# Mutating a nanobody against adenine phosphoribosyltransferase

The target is adenine phosphoribosyltransferase from Caenorhabditis elegans: MTLPRFDQIRPKIEQHIREVKDFPKKGINFRDIMPLFTNPQLVNELCVVIADHVRHTVGHVDSVAGLEARGFLFGPQVAIQLGVPFVPIRKKGKLPGATIEASYVKEYGEDRVEIQEGAIKNGDIVFLIDDLLATGGTLRAATDLVVKAGGKVGEAFVLIELAPLNGRSKLPDVNLTTLISYDSA

The starting nanobody, numbered sequentially like the target: QVQLVESGGGLVQAGGSLRLSCAASGFIPNPISLRWYRQAPGKEREWVAAIKVIGGYTYYADSVKGRFTISRDNAKNTVYLQMNSLKPEDTAVYYCNVRVGLFYGVTEDYWGQGTQVTVSA

Predicted structure:
């Protein structure tokens, strides 16, 4: 279910998303969100609208967790609006100290993501955020990581969903919200 | 050393009201939220209400929405839970909690000793 504020901001956001064909390789239609960051007022408005959505749909959350790298562009800003910590989810080996990890399979191997021990406590309600949902493996791994730490995902949010890649099918147990859904990958 | 002391519990008839207080002493570094939890006999401790330090937003469990109000008095370093329209199922030990931030999203919880609330039919 989408709040009316999402409907109002969606066209403005979409106007700042650049399509780059055949990047990083032939056959891929890359959706570049970086032009959005030339408009700081719009980025701020987006993060305010996301936070307002979370307050009305989930209510109480204990933290915002975001995946590197582009989840870091939005996650801390939303966490600020909600008054909660930001929990970085990084590739294995990038966080200091003791960590909890989860893995996912990608086209050419396996990748691992991790969070710091103590970042998510038993019973915590976590808001997950990333820029893009493609095949869903990364977001699945992030969800598994939250659960492994003893928390639960109250909601996951992505800016862009590439519908033909059917990543949503890997997340049947997650309340997943998408701002913009593209019918072509 | 942070110490939290709850007070205001007691016995009340269904439909009645109670106001719980939680007095904090000592320095609280980097507070994120002030919270109330409760634990009924034979059940796990459950979250009841929260107030965020930044923004002042308040949140409630569905079971208490519209009946309970969390507030704080910064001058007295005290958190309150106003409990109205009390039901027998609200019977529990009520705990005050402060969550503080450490680093990289890691947090720490400080707990009070609890105060008993008993609601008779």
């Amino acid at each position: 279910m989408t709040l009316p504020r999402f409907d109002q901001i969606r066209p403005k956001i979409e106007q700042h998303i650049r399509e780059v064909k055949d990047f990083p390789k032939k056959g891929i239609n890359f959706r570049d969100i970086m032009p959005l960051f030339t408009n700081p007022q719009l980025v701020n408005e987006l993060c305010v609208v996301i936070a307002d959505h979370v307050r009305h749909t989930v209510g109480h959350v204990d933290s915002v967790a975001g995946l590197e790298a582009r989840g870091f562009l939005f996650g801390p800003q939303v966490a600020i609006q909600l008054g909660v910590p930001f929990v970085p989810i990084r590739k294995k080996g990038k966080l200091p100290g003791a960590t909890i990890e989860a893995s996912y399979v990608k086209e050419y191997g396996e990748d691992r993501v991790e969070i710091q021990e103590g970042a998510i406590k038993n019973g915590d309600i976590v808001f997950l955020i990333d820029d893009l949902l493609a095949t869903g493996g990364t977001l699945r791994a992030a969800t598994d990581l939250v659960v492994k730490a003893g928390g639960k995902v109250g909601e996951a949010f992505v800016l862009i969903e590439l519908a033909p890649l059917n990543g949503r099918s890997k997340l049947p147990d997650v309340n997943l919200t998408t701002l913009i859904s593209y019918d072509s990958a | 050393q942070v110490q939290l002391v709850e007070s205001g519990g007691g016995l009340v008839q269904a439909g009645g009201s109670l106001r719980l207080s939680c007095a904090a002493s000592g320095f609280i570094p980097n507070p994120i939220s002030l919270r109330w939890y409760r634990q009924a006999p034979g059940k796990e401790r459950e979250w009841v209400a929260a107030i965020k330090v930044i923004g002042g937003y308040t949140y409630y469990a569905d079971s208490v929405k519209g009946r309970f109000t969390i507030s704080r008095d910064n001058a007295k370093n005290t958190v309150y839970l106003q409990m109205n329209s009390l039901k027998p199922e609200d019977t529990a030990v009520y705990y005050c909690n402060v969550r503080v931030g450490l680093f990289y999203g890691v947090t720490e919880d400080y707990w009070g000793q609890g105060t008993q609330v008993t609601v008779s039919a």

Every structure and binding outcome here comes from computation rather than experiment.

## CDR2 and the target surface around H60

The first mutant combines A50T, K52I and I54L in the binder's CDR2. The predicted verdict is a greatly improved binder. T50 rests against target H60, which alanine only grazed, and L54 settles against target G83, where isoleucine made glancing contact. K52 had hydrogen-bonded to the target's H60 and V61 backbone and leaned on its V84, whereas I52 lies against G83. Glycine leaves room for a close approach, so snug nonpolar contact may be worth more here than lysine's hydrogen bonds, though no single mutation can take the credit. All three are carried forward.

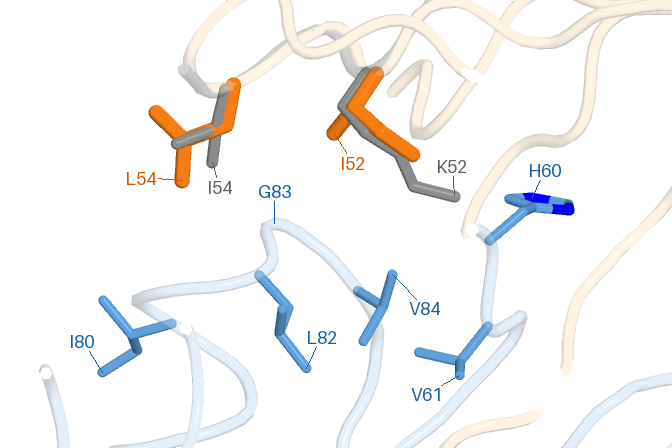
K52I and I54L near target H60, V61, G83 and V84, with old side chains gray, new ones orange and target residues blue. Throughout, dashed lines are the polar contacts of just the one model drawn; some don't hold up in repeat predictions, and the text doesn't count them.

Consider Y59N, also in CDR2. Relative to the best design so far, predicted affinity is sharply lowered. Like tyrosine, asparagine touches target G59 and H60, and it even adds a hydrogen bond to the H60 backbone. That bond apparently cannot replace a broad ring lying across this loop, and Y59 stays.

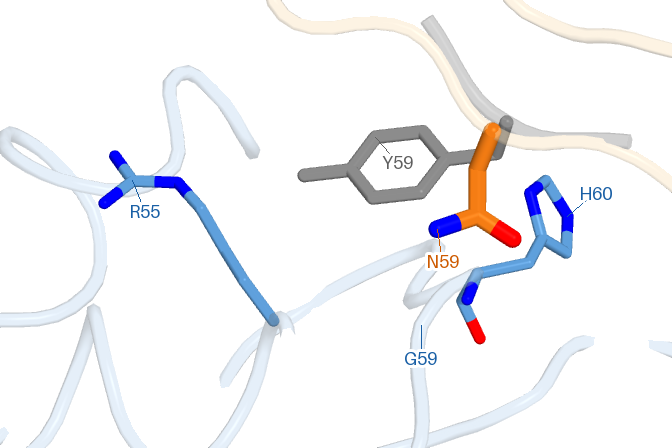
Y59N with target R55, G59 and H60.

The nearby Y57Q mutation is expected to leave the binder about as able to bind the target. Tyrosine lies against R55 on a target helix, while glutamine scarcely reaches it. Aromatic rings often pair well with arginine, but this pairing seems to contribute little. With nothing gained, Y57 is retained.

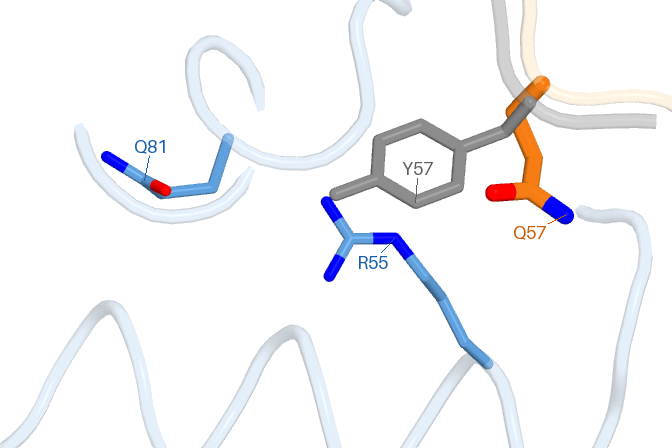
Y57Q with target R55 and Q81.

## CDR3 near target Q116

Relative to the best design so far, Y104D in CDR3 makes the modelled interaction neither stronger nor weaker. The tyrosine's contacts with target P96 and Q116 give way to a backbone hydrogen bond to Q116. The ring thus appears dispensable, but aspartate offers no advantage and is not adopted.

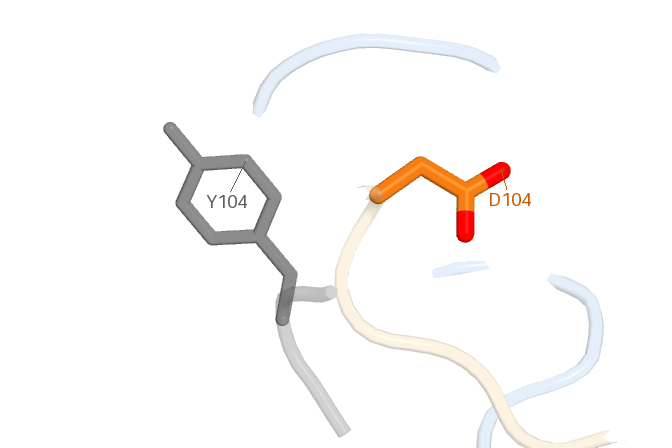
Y104D, with the old binder laid onto the new pose and no target residue near enough to draw.

With Y104T, the binder is predicted to hold the target more firmly. Threonine gives up the same contacts with target P96 and Q116 and forms no lasting ones of its own, so the contacts do not explain the gain. T104 joins the best design so far.

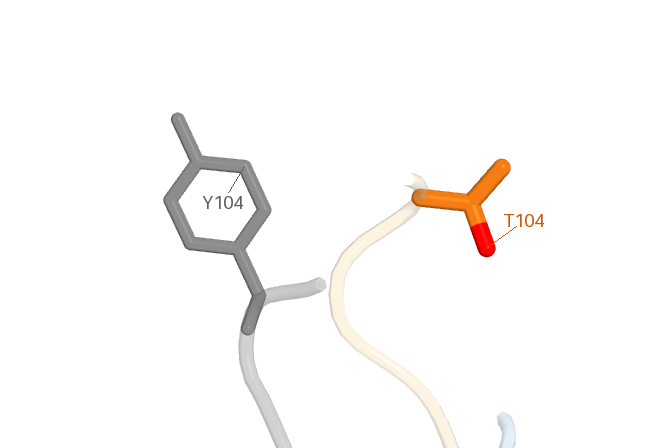
Y104T, with the old binder laid onto the new pose and no target residue close enough to show.

## CDR2 beside target R55, G59 and H60

Following Y59V, the binder is expected to bind the target less tightly. Valine still touches target G59 and H60, as tyrosine does. It is nonpolar but short and branched, and probably covers the loop less well than a flat ring. The mutation is dropped.

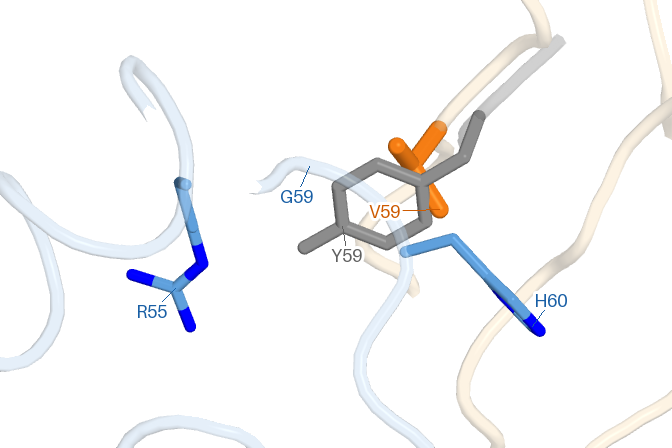
Y59V with target R55, G59 and H60.

Next comes Y57T, for which the computed verdict is a roughly equivalent binder. Threonine loses steady contact with the target altogether, including tyrosine's contact with R55. Together with Y57Q, this suggests that position 57 bears little of the load. The tyrosine remains.

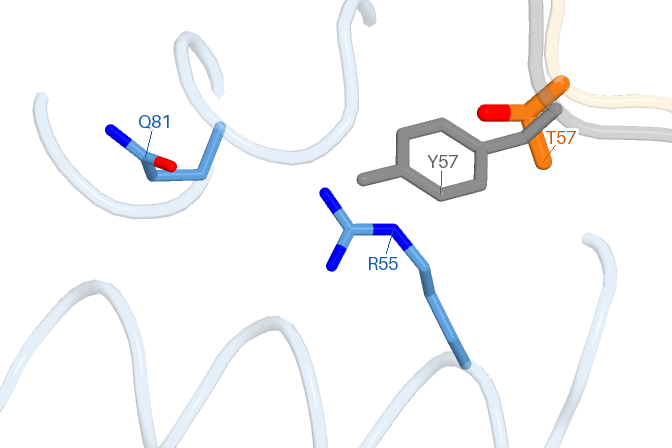
Y57T with target R55 and Q81.

Consider Y59N again, now in the design carrying T104. Its predicted affinity falls far below that of the best design so far. Asparagine still touches target G59 and H60, this time hydrogen-bonding to the G59 backbone, and binder T50 gains a hydrogen bond to H60. Extra polar contacts again seem a poor exchange for the ring, so Y59 is kept.

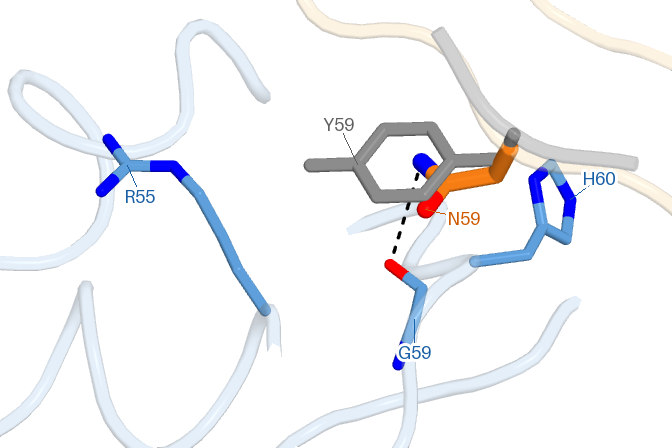
Y59N in the T104 design, with target R55, G59 and H60.

## The target's H60, D62, K121 and D124

A mutant combining T50Y and L54D in CDR2 with T107S in CDR3 is expected to be far less able to bind the target. Beforehand, T50 rests on target H60, L54 rests on target G83, and the T107 backbone hydrogen-bonds to target K121. The mutant cannot be placed reliably on the target, so its contacts are unknown. Crowding by tyrosine or a charge at the former leucine site could be responsible, but the effects cannot be separated. None is kept.

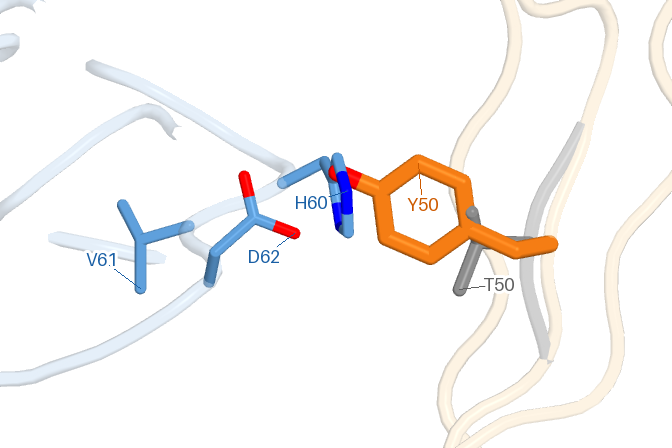
T50Y, laid onto the earlier design's pose, with target H60, V61 and D62.

Together, R35Y in CDR1, T50S in CDR2 and D109N in CDR3 make the predicted interaction much weaker. In the best design so far, R35 forms a salt bridge with target D62, T50 contacts target H60, and D109 just brushes target K121. No dependable binding arrangement emerges for the mutant. Losing the salt bridge is a plausible cause, though it is not tested alone, and all three mutations are discarded.

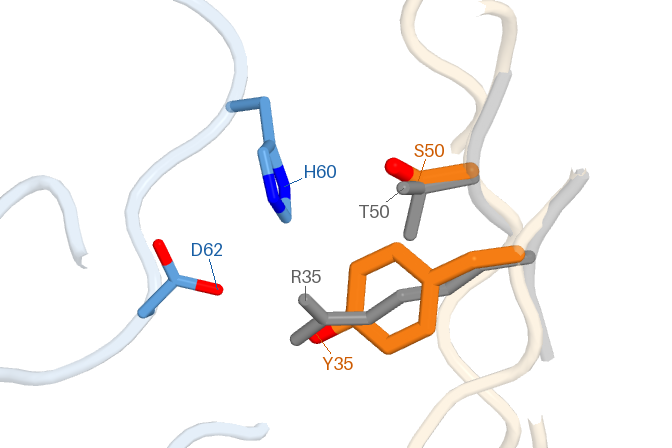
R35Y and T50S, laid onto the earlier design's pose, with target H60 and D62.

With R99L alone, in CDR3, the binder is predicted to hold the target far less firmly. Arginine forms salt bridges with both D62 and D124 of the target and lies against its K121. Leucine has no charge to offer either aspartate, and the model no longer finds a convincing position for the binder. This single mutation points to R99 as an anchor, and the arginine stays.

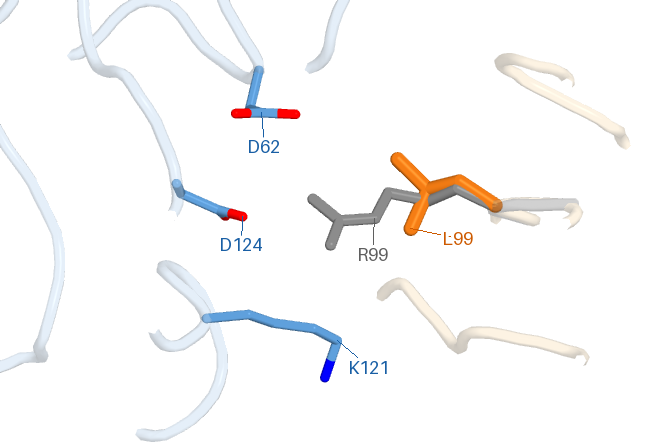
R99L, laid onto the earlier design's pose, with target D62, K121 and D124.

Following I52K, Y59L and R99M together, the binder is expected to bind much less tightly. These replace the isoleucine against target G83, the ring over target G59 and H60, and the arginine bridging target D62 and D124. How the mutant would sit is uncertain. Methionine is uncharged like leucine, so the change at 99 might suffice, although the other two may contribute. The set is rejected.

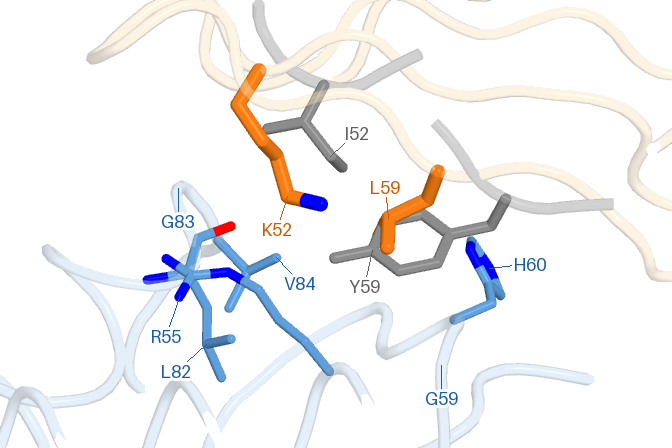
I52K and Y59L with target R55, G59, H60, G83 and V84.

## The target's H60 loop and K121 region

For Y59F, the predicted verdict is an essentially equivalent binder. Phenylalanine preserves tyrosine's contacts with target G59 and H60 and also touches target R55, while binder T50 gains a hydrogen bond to H60. Set beside the asparagine and valine mutants, this suggests that the ring matters and its hydroxyl does not. Y59 remains in place.

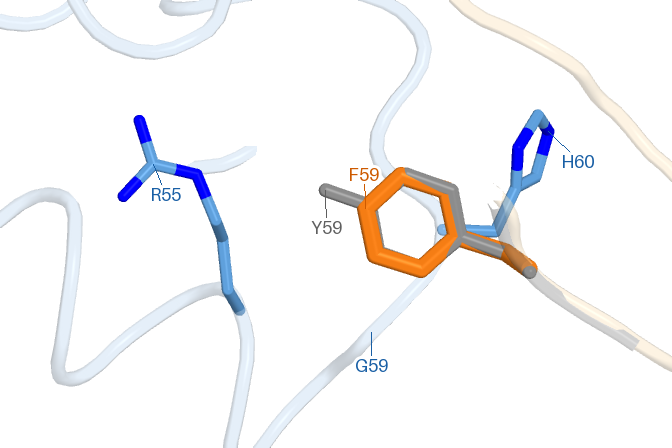
Y59F with target R55, G59 and H60.

Consider R35M, Y59W and T107V in one mutant. Relative to the best design so far, computed affinity is greatly lowered. The original residues supply the salt bridge to target D62, the cover over target G59 and H60, and a backbone hydrogen bond to target K121. Their replacements yield no trustworthy model of the complex. Because a charge is removed at the same time, this says little about whether tryptophan alone would fit at 59. None is carried forward.

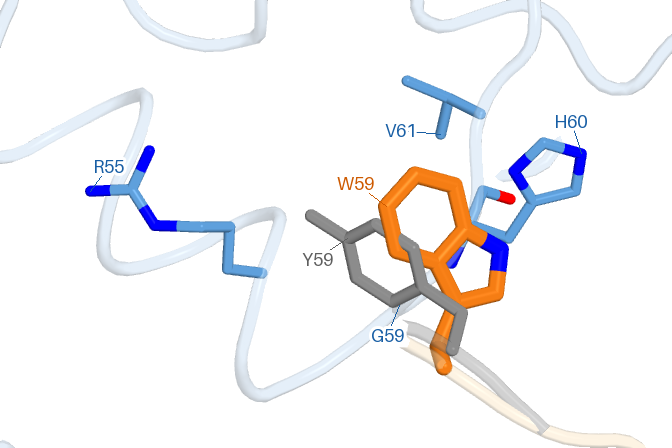
Y59W, laid onto the earlier design's pose, with target R55, G59, H60 and V61.

The T107W mutation in CDR3 is predicted to leave the binder much less able to bind the target. T107 hydrogen-bonds to target K121 through its backbone, which tryptophan could in principle also do, yet the mutant finds no well-defined position. A bulky side chain may keep the loop from approaching closely enough. Threonine is retained.

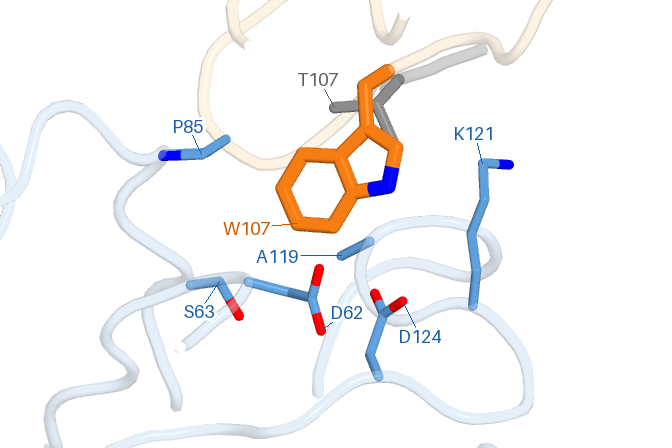
T107W, laid onto the earlier design's pose, with target D62, A119, K121 and D124.

Relative to the best design so far, F103W in CDR3 makes the predicted interaction stronger. Neither phenylalanine nor tryptophan touches the target consistently, but binder T107 gains a further hydrogen bond to target K121. The benefit may therefore be indirect, perhaps through the shape of the loop. W103 is kept.

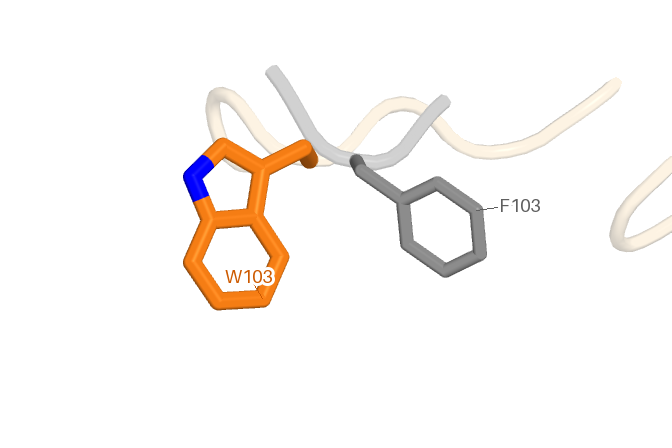
F103W, with no target residue near enough to draw.

## The whole interface

The best design overall carries A50T, K52I, I54L, F103W and Y104T. Its interface is modelled with confidence, and it is predicted to bind far better than the starting nanobody.

Its sequence is: QVQLVESGGGLVQAGGSLRLSCAASGFIPNPISLRWYRQAPGKEREWVATIIVLGGYTYYADSVKGRFTISRDNAKNTVYLQMNSLKPEDTAVYYCNVRVGLWTGVTEDYWGQGTQVTVSA

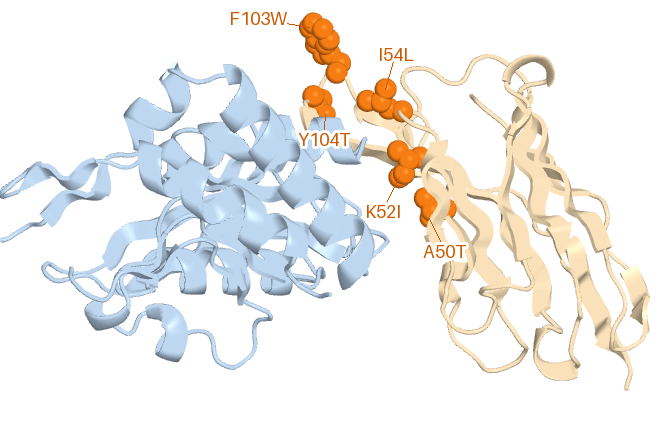
The final complex, with the target pale blue, the binder pale orange and side chains that differ from the start as orange spheres.

The predictions favor a binder that meets the target's D62 and D124 with positive charge. R99 has the clearest support, while R35 also pairs with D62 but is only ever mutated alongside other positions. Over the target's G59 and H60, they favor tyrosine or phenylalanine at binder position 59. As a group, T50 against target H60 and the nonpolar I52 and L54 against target G83 suit the neighboring surface.

In CDR3, the predictions favor a compact threonine at 107, hydrogen-bonded to target K121. They also prefer W103 and T104, for less clear reasons, although T104 does make a backbone hydrogen bond to target Q116 in the final model. Position 57 tolerates smaller polar side chains. The changes to avoid are removing the charge at 99, trading the ring at 59 for a small side chain, even one that adds a hydrogen bond, and putting bulk at 107.